The target is a DUF4174 domain-containing protein from Bacteroidota, possibly just one domain of it: MNYLKKILFALPLFGALLGSAQDLSKHKWENRLILLITDDENNSTFKSQIVEFRKDLTGLNERKLIIYQVMPGEYKTGLNGETKIKSSRLYKDYKKSDAGFEVVLLGLDGGVKLQQNELLSLEKLYATIDAMPMRRREIERK

The starting binder is a nanobody, numbered sequentially rather than by an antibody scheme: QVQLQESGGGLVQAGGSLRLSCAASGSISNFDIMGWYRQAPGKQREFVAISIKGSTEYAGSVKGRFTISRDNAKNTVYLQMNSLEPEDTAVYYCNVQSGVLSYWGQGTQVTVSA

Predicted starting complex, target first:
Amino acid sequence: MNYLKKILFALPLFGALLGSAQDLSKHKWENRLILLITDDENNSTFKSQIVEFRKDLTGLNERKLIIYQVMPGEYKTGLNGETKIKSSRLYKDYKKSDAGFEVVLLGLDGGVKLQQNELLSLEKLYATIDAMPMRRREIERK
Amino acid sequence: QVQLQESGGGLVQAGGSLRLSCAASGSISNFDIMGWYRQAPGKQREFVAISIKGSTEYAGSVKGRFTISRDNAKNTVYLQMNSLEPEDTAVYYCNVQSGVLSYWGQGTQVTVSA
Repeated sequence: MNYLKKILFALPLFGALLGSAQDLSKHKWENRLILLITDDENNSTFKSQIVEFRKDLTGLNERKLIIYQVMPGEYKTGLNGETKIKSSRLYKDYKKSDAGFEVVLLGLDGGVKLQQNELLSLEKLYATIDAMPMRRREIERK
Repeated sequence: QVQLQESGGGLVQAGGSLRLSCAASGSISNFDIMGWYRQAPGKQREFVAISIKGSTEYAGSVKGRFTISRDNAKNTVYLQMNSLEPEDTAVYYCNVQSGVLSYWGQGTQVTVSA
């Protein structure tokens, strides 16, 4: 029940979304997630995306981001891909286009906030996150 | 920054048990992701076990024999290794991640004699 507290009736249409949220539900209300979905680790946009995010690790962490690298038969965690786990579920649930690379942003509620095939700049990422009500509250507590 | 202290390795006979510990200290606490890897001589480092917010996953070769656990109060991750086989001989590394930041231990040797 991904929305039970935040959306009293998150109606699921919900079956596919429920499946995805159950795999990642452990992160709800603690972290925002980025899924870097690539068919091939040598994809040039995927590599460029890793480089872009390495420019500001502090800014990513201040926004509570955790990163998954998602391939058709496995996923890895972090920007360096420290853990390789055999699974096709994240790819199946989140890959939406035929492009060789997609980036997906999940908010604290587990919902998709942004999904695109081109490189996601830090500027666009931060503008998207910093406009969210929960992010504005995080900033105001200082 | 973050320092990792691995311990618990050593020499053990096949069928025996060892418990590895990896204690994290420094300016960052409450790690989101904790895991164990190993590297045998002449091989690439391979995944052994991971804990993501308490959910666990294991390499197929160690399922049922190894158990990862964590003590958040001590910022420590453990690997209980039972029914050890000579093929488990390797240097075992812990890895911890806090958000997008990642840290590795220096490794502890596990040697399983026939």

The binder's CDR2 meets target K26, H27, E30 and N31. In CDR3, V100 sits among target L57, L60, N61, L65 and I67. Framework and CDR residues together cover target strand residues T77, E82, T83 and I85.

All structures and binding changes here are computed, not measured. Each mutant is made from the baseline, meaning the best design so far, and every mutation is in the binder.

## Mutant 1: I52P, S55W

This pair is predicted to be strongly deleterious. Both CDR2 positions give up packing against target K26 and only graze Y68. Binder K53 also loses target K26, H27 and N31, suggesting that the loop is displaced.

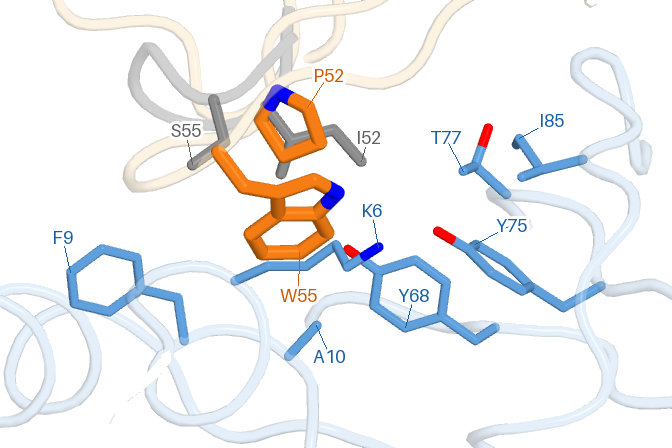
I52P and S55W near target Y68 and Y75, with old side chains in gray, new ones in orange and target residues in blue. The close-ups each come from a single predicted structure, whose polar contacts are dashed; a bond that most other predictions lack is treated as absent in the text.

## Mutant 2: I33Y, E57D

The modelled interaction gets weaker. In CDR1, Y33 keeps target T77, reaches I66 and hydrogen bonds to Y68, while the shortened CDR2 acid still meets target I85. These contacts do not explain the decline.

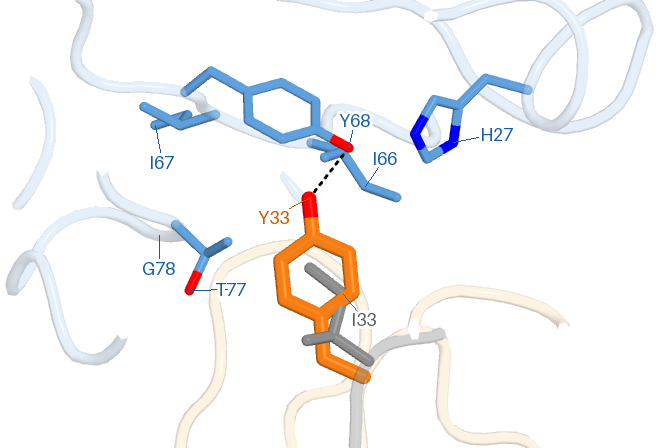
I33Y with target I66, Y68 and T77.

## Mutant 3: Q97E, S102D

These CDR3 mutations are computed to be very unfavorable, and the binder cannot be placed reliably. Q97 and S102 normally hydrogen bond to target T77 and E82, respectively. Acids here may be repelled by E82.

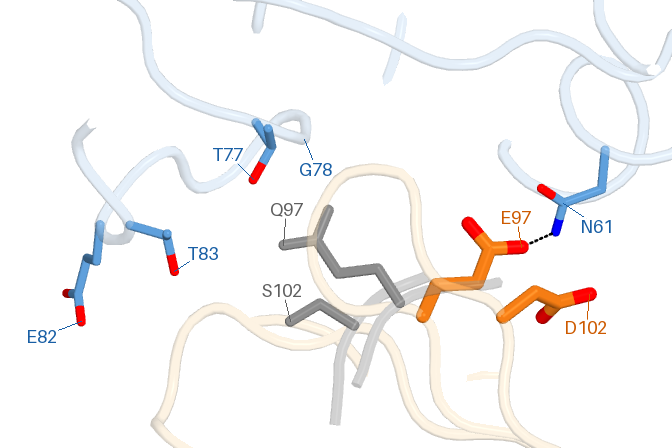
Q97E and S102D with target T77, E82 and T83.

## Mutant 4: I52W, V100F

The combination is predicted to be severely damaging, with no dependable binding geometry. Baseline I52 rests on target K26 and V100 in the leucine-rich patch. Either site might lack room for an aromatic ring.

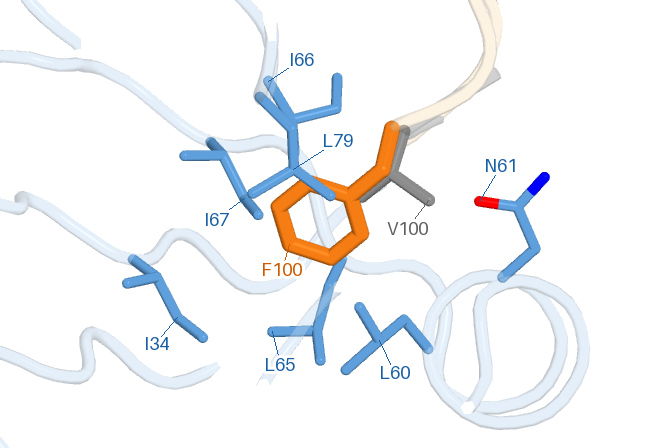
V100F overlaid on the baseline pose, near target L60, L65 and I67.

## Mutant 5: Q97Y, V100K

This mutant is predicted to destabilize the complex greatly, leaving its pose uncertain. Lysine would put a charge among target L57, L60 and I67, a plausible cost, but tyrosine may also disrupt the hydrogen bond to target T77.

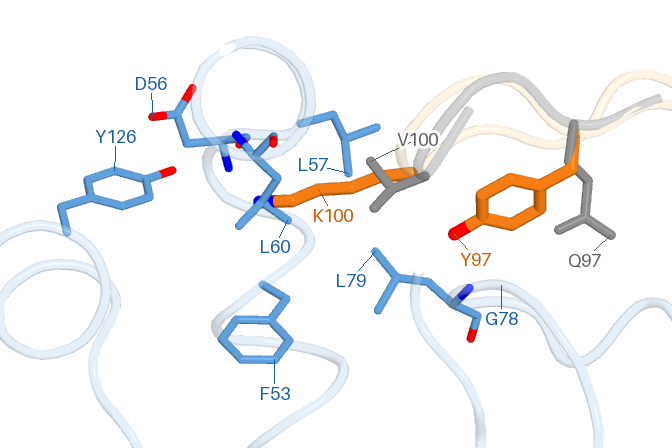
Q97Y and V100K overlaid on the baseline pose, with target L57, L60 and L79.

## Mutant 6: I33V, N95L

Together these are computed to be unfavorable. The shorter V33 only brushes target T77, where isoleucine packs, and L95 at the base of CDR3 stays marginal to target E82. Looser packing may contribute.

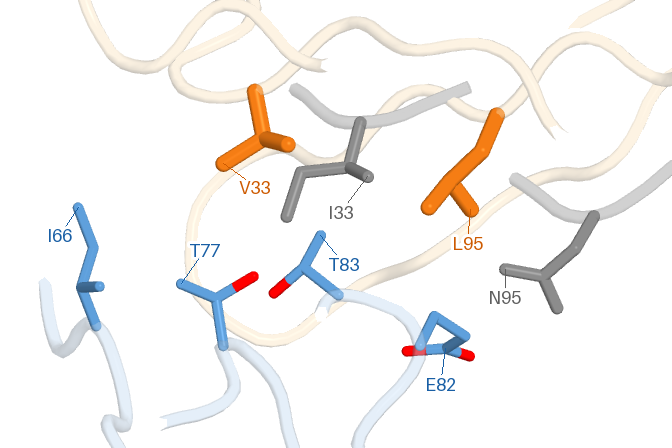
I33V and N95L with target T77, E82 and T83.

## Mutant 7: I50L, S102G

The predicted effect is deleterious. In CDR2, L50 keeps target I85 but loses T83, and glycine removes the hydroxyl that bonds to target E82. Binder V100 gains a backbone hydrogen bond with target L79, which apparently cannot offset lost packing on target L57, N61 and E82.

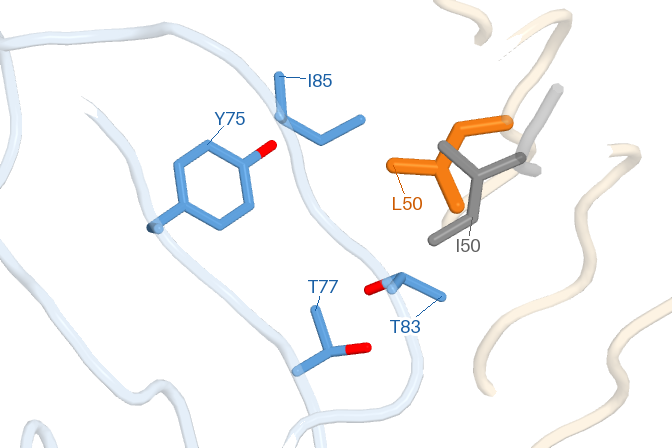
I50L with target T83 and I85.

## Mutant 8: G99L, S102G

Here the modelled interaction gets much weaker. In CDR3, L99 packs against target N61 and K64, where glycine offers little. As in the previous S102G mutant, however, the bond to target E82 goes, V100 leaves target L57 and L101 leaves target N61. The serine may therefore help position the loop.

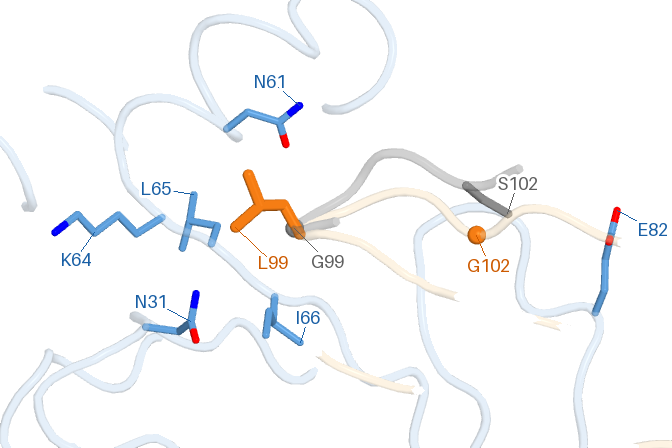
G99L and S102G with target N61, K64 and E82.

## Mutant 9: E57F, V100I

These changes are predicted to be highly damaging, and no trustworthy pose emerges. Even an extra methyl group may crowd the patch around V100, though replacing binder E57 beside target I85 could equally be responsible.

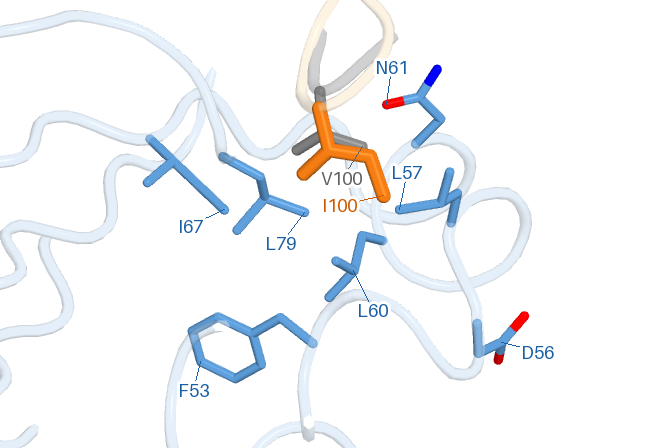
V100I overlaid on the baseline pose, near target L57, L60 and I67.

## Mutant 10: Q97R, S98F

This pair is predicted to stabilize the complex and becomes the baseline. R97 still hydrogen bonds to target T77, and adds bonds to its backbone and to T83, plus a salt bridge with E82. Position 98, previously grazing target N61, now bonds to it through the backbone, while binder I33 loses target T77. A long cation plausibly suits this acid and its neighboring hydroxyls, although neither mutation is tested alone.

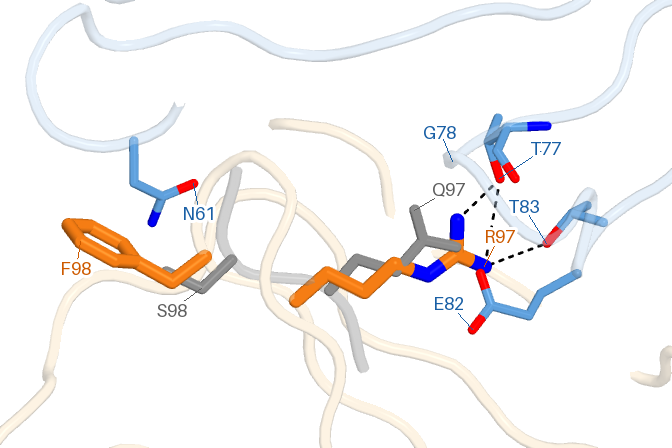
Q97R and S98F with target N61, T77, E82 and T83.

## Mutant 11: I50P, R97H

The result is computed to be very unfavorable. Histidine hydrogen bonds to target E82 but lacks arginine's salt bridge and bonds to T77 and T83. P50 keeps target T83 and adds I85, yet binder F47 loses T83, so proline may also distort the nearby framework.

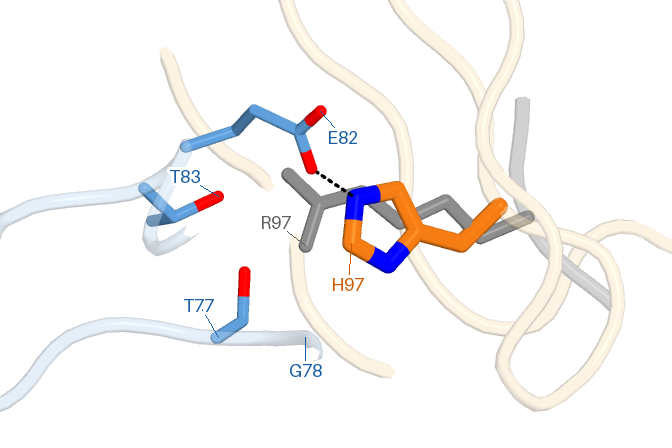
R97H with target T77, E82 and T83.

## Mutant 12: K53L, G99F

These mutations are predicted to be beneficial, and both carry forward. L53 packs along target K26, H27 and E30, giving up lysine's E30 salt bridge and N31 hydrogen bond. F99 lies against target N31, N61 and K64, perhaps filling space that glycine leaves empty. CDR3 also trades its backbone hydrogen bonds to target N61 for one between V100 and the target L65 backbone.

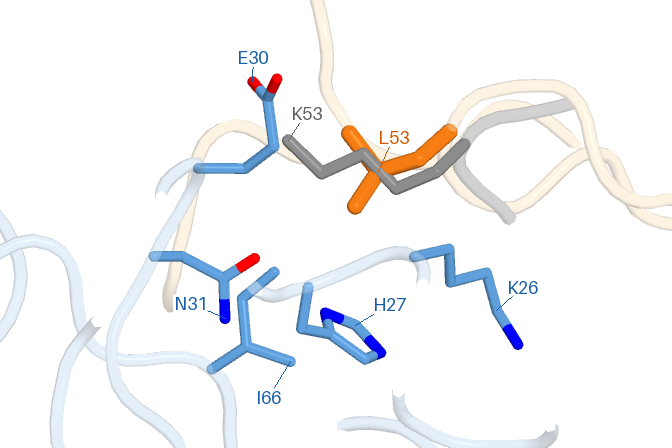
K53L with target K26, H27, E30 and N31.

## Mutant 13: F98L, S102A

The modelled interaction weakens sharply. L98 hardly reaches target N61, where phenylalanine packs, and alanine cannot supply serine's hydrogen bond to target E82. CDR2 also loses packing on target K26 and E30, hinting at a wider shift.

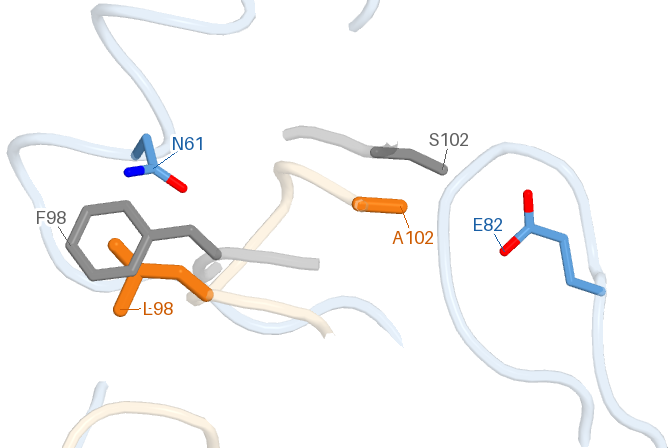
F98L and S102A with target N61 and E82.

## Mutant 14: L53N, G54R

This CDR2 pair is predicted to be advantageous and joins the baseline. Asparagine keeps target E30 and exchanges leucine's other packing for hydrogen bonds to target N31 and the K26 backbone. R54 forms a salt bridge with target E30, where glycine has no stable contact. The two seem to share the polar duties of the original K53.

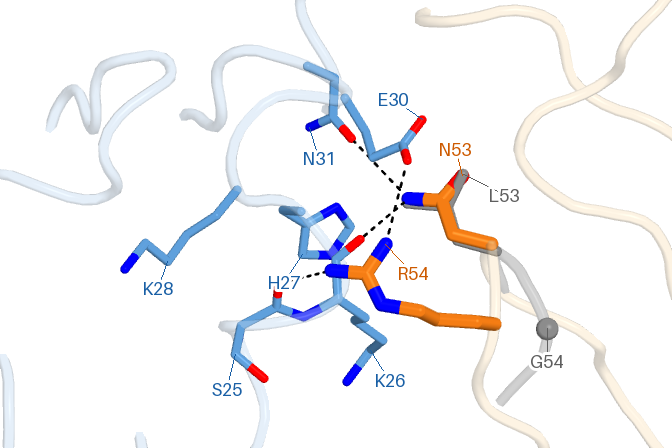
L53N and G54R with target K26, E30 and N31.

## Mutant 15: S55A, L101K

The substitutions are predicted to be strongly deleterious, with no reliable placement of the binder. Baseline S55 touches target K26 and L101 touches target N61. Losing the hydroxyl or adding a charge beside the hydrophobic patch could matter, but the cause is unresolved.

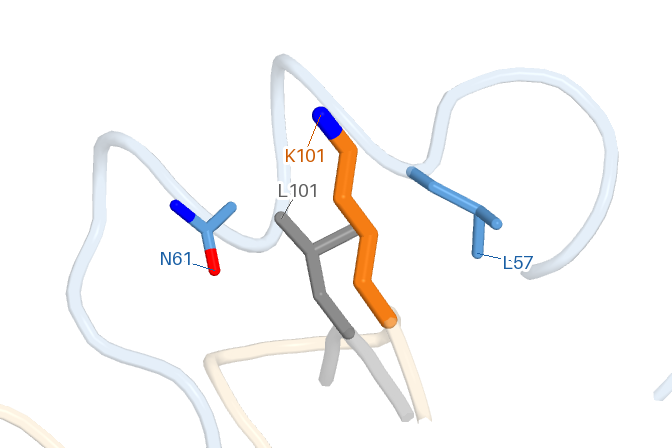
L101K overlaid on the baseline pose, near target L57 and N61.

## Mutant 16: R97H, S102R

This combination is predicted to destabilize the complex severely. R102 replaces serine's hydrogen bond with a salt bridge to target E82 and reaches N80, but H97 only skims target T77 and E82, and binder Y37 loses packing on target T83. Pairing with E82 from another position apparently cannot replace the R97 network.

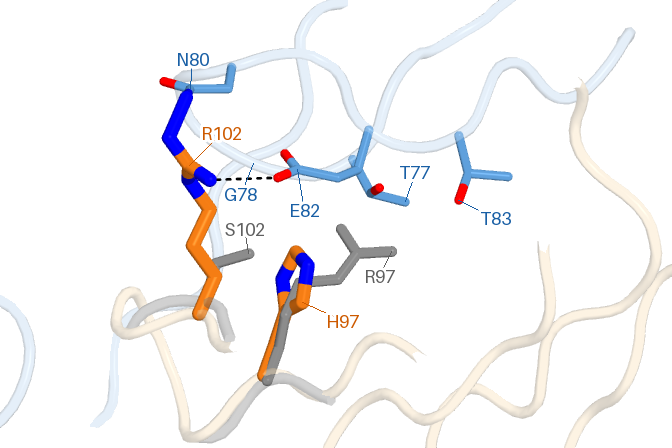
R97H and S102R with target T77, N80 and E82.

## The final design

The best design is mutant 14, which carries K53N, G54R, Q97R, S98F and G99F and has a much stronger modelled interaction than the start: QVQLQESGGGLVQAGGSLRLSCAASGSISNFDIMGWYRQAPGKQREFVAISINRSTEYAGSVKGRFTISRDNAKNTVYLQMNSLEPEDTAVYYCNVRFFVLSYWGQGTQVTVSA

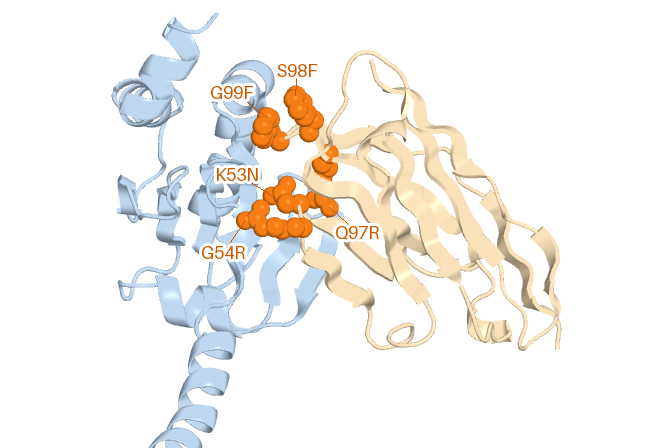
The final complex, with the target pale blue, the binder pale orange and side chains that differ from the start as orange spheres.

## What this target wants

Because the mutations come in pairs, single-position preferences are inferences. At target T77, E82 and T83, the predictions favor arginine at binder 97 and a small hydroxyl at 102, supported by framework Y37, F47 and W104. They favor keeping compact V100 in the hydrophobic patch, with L101 and aromatic rings at 98 and 99 around target N61. At target K26, E30 and N31, they favor a hydrogen-bonding side chain at binder 53 and a cation at 54.

The predictions argue against acids facing target E82, histidine at binder 97, replacing S102, larger or charged residues at 100, and prolines at 50 or 52. Extra contacts at one position are no guarantee of a predicted gain, especially when the rest of the interface loosens.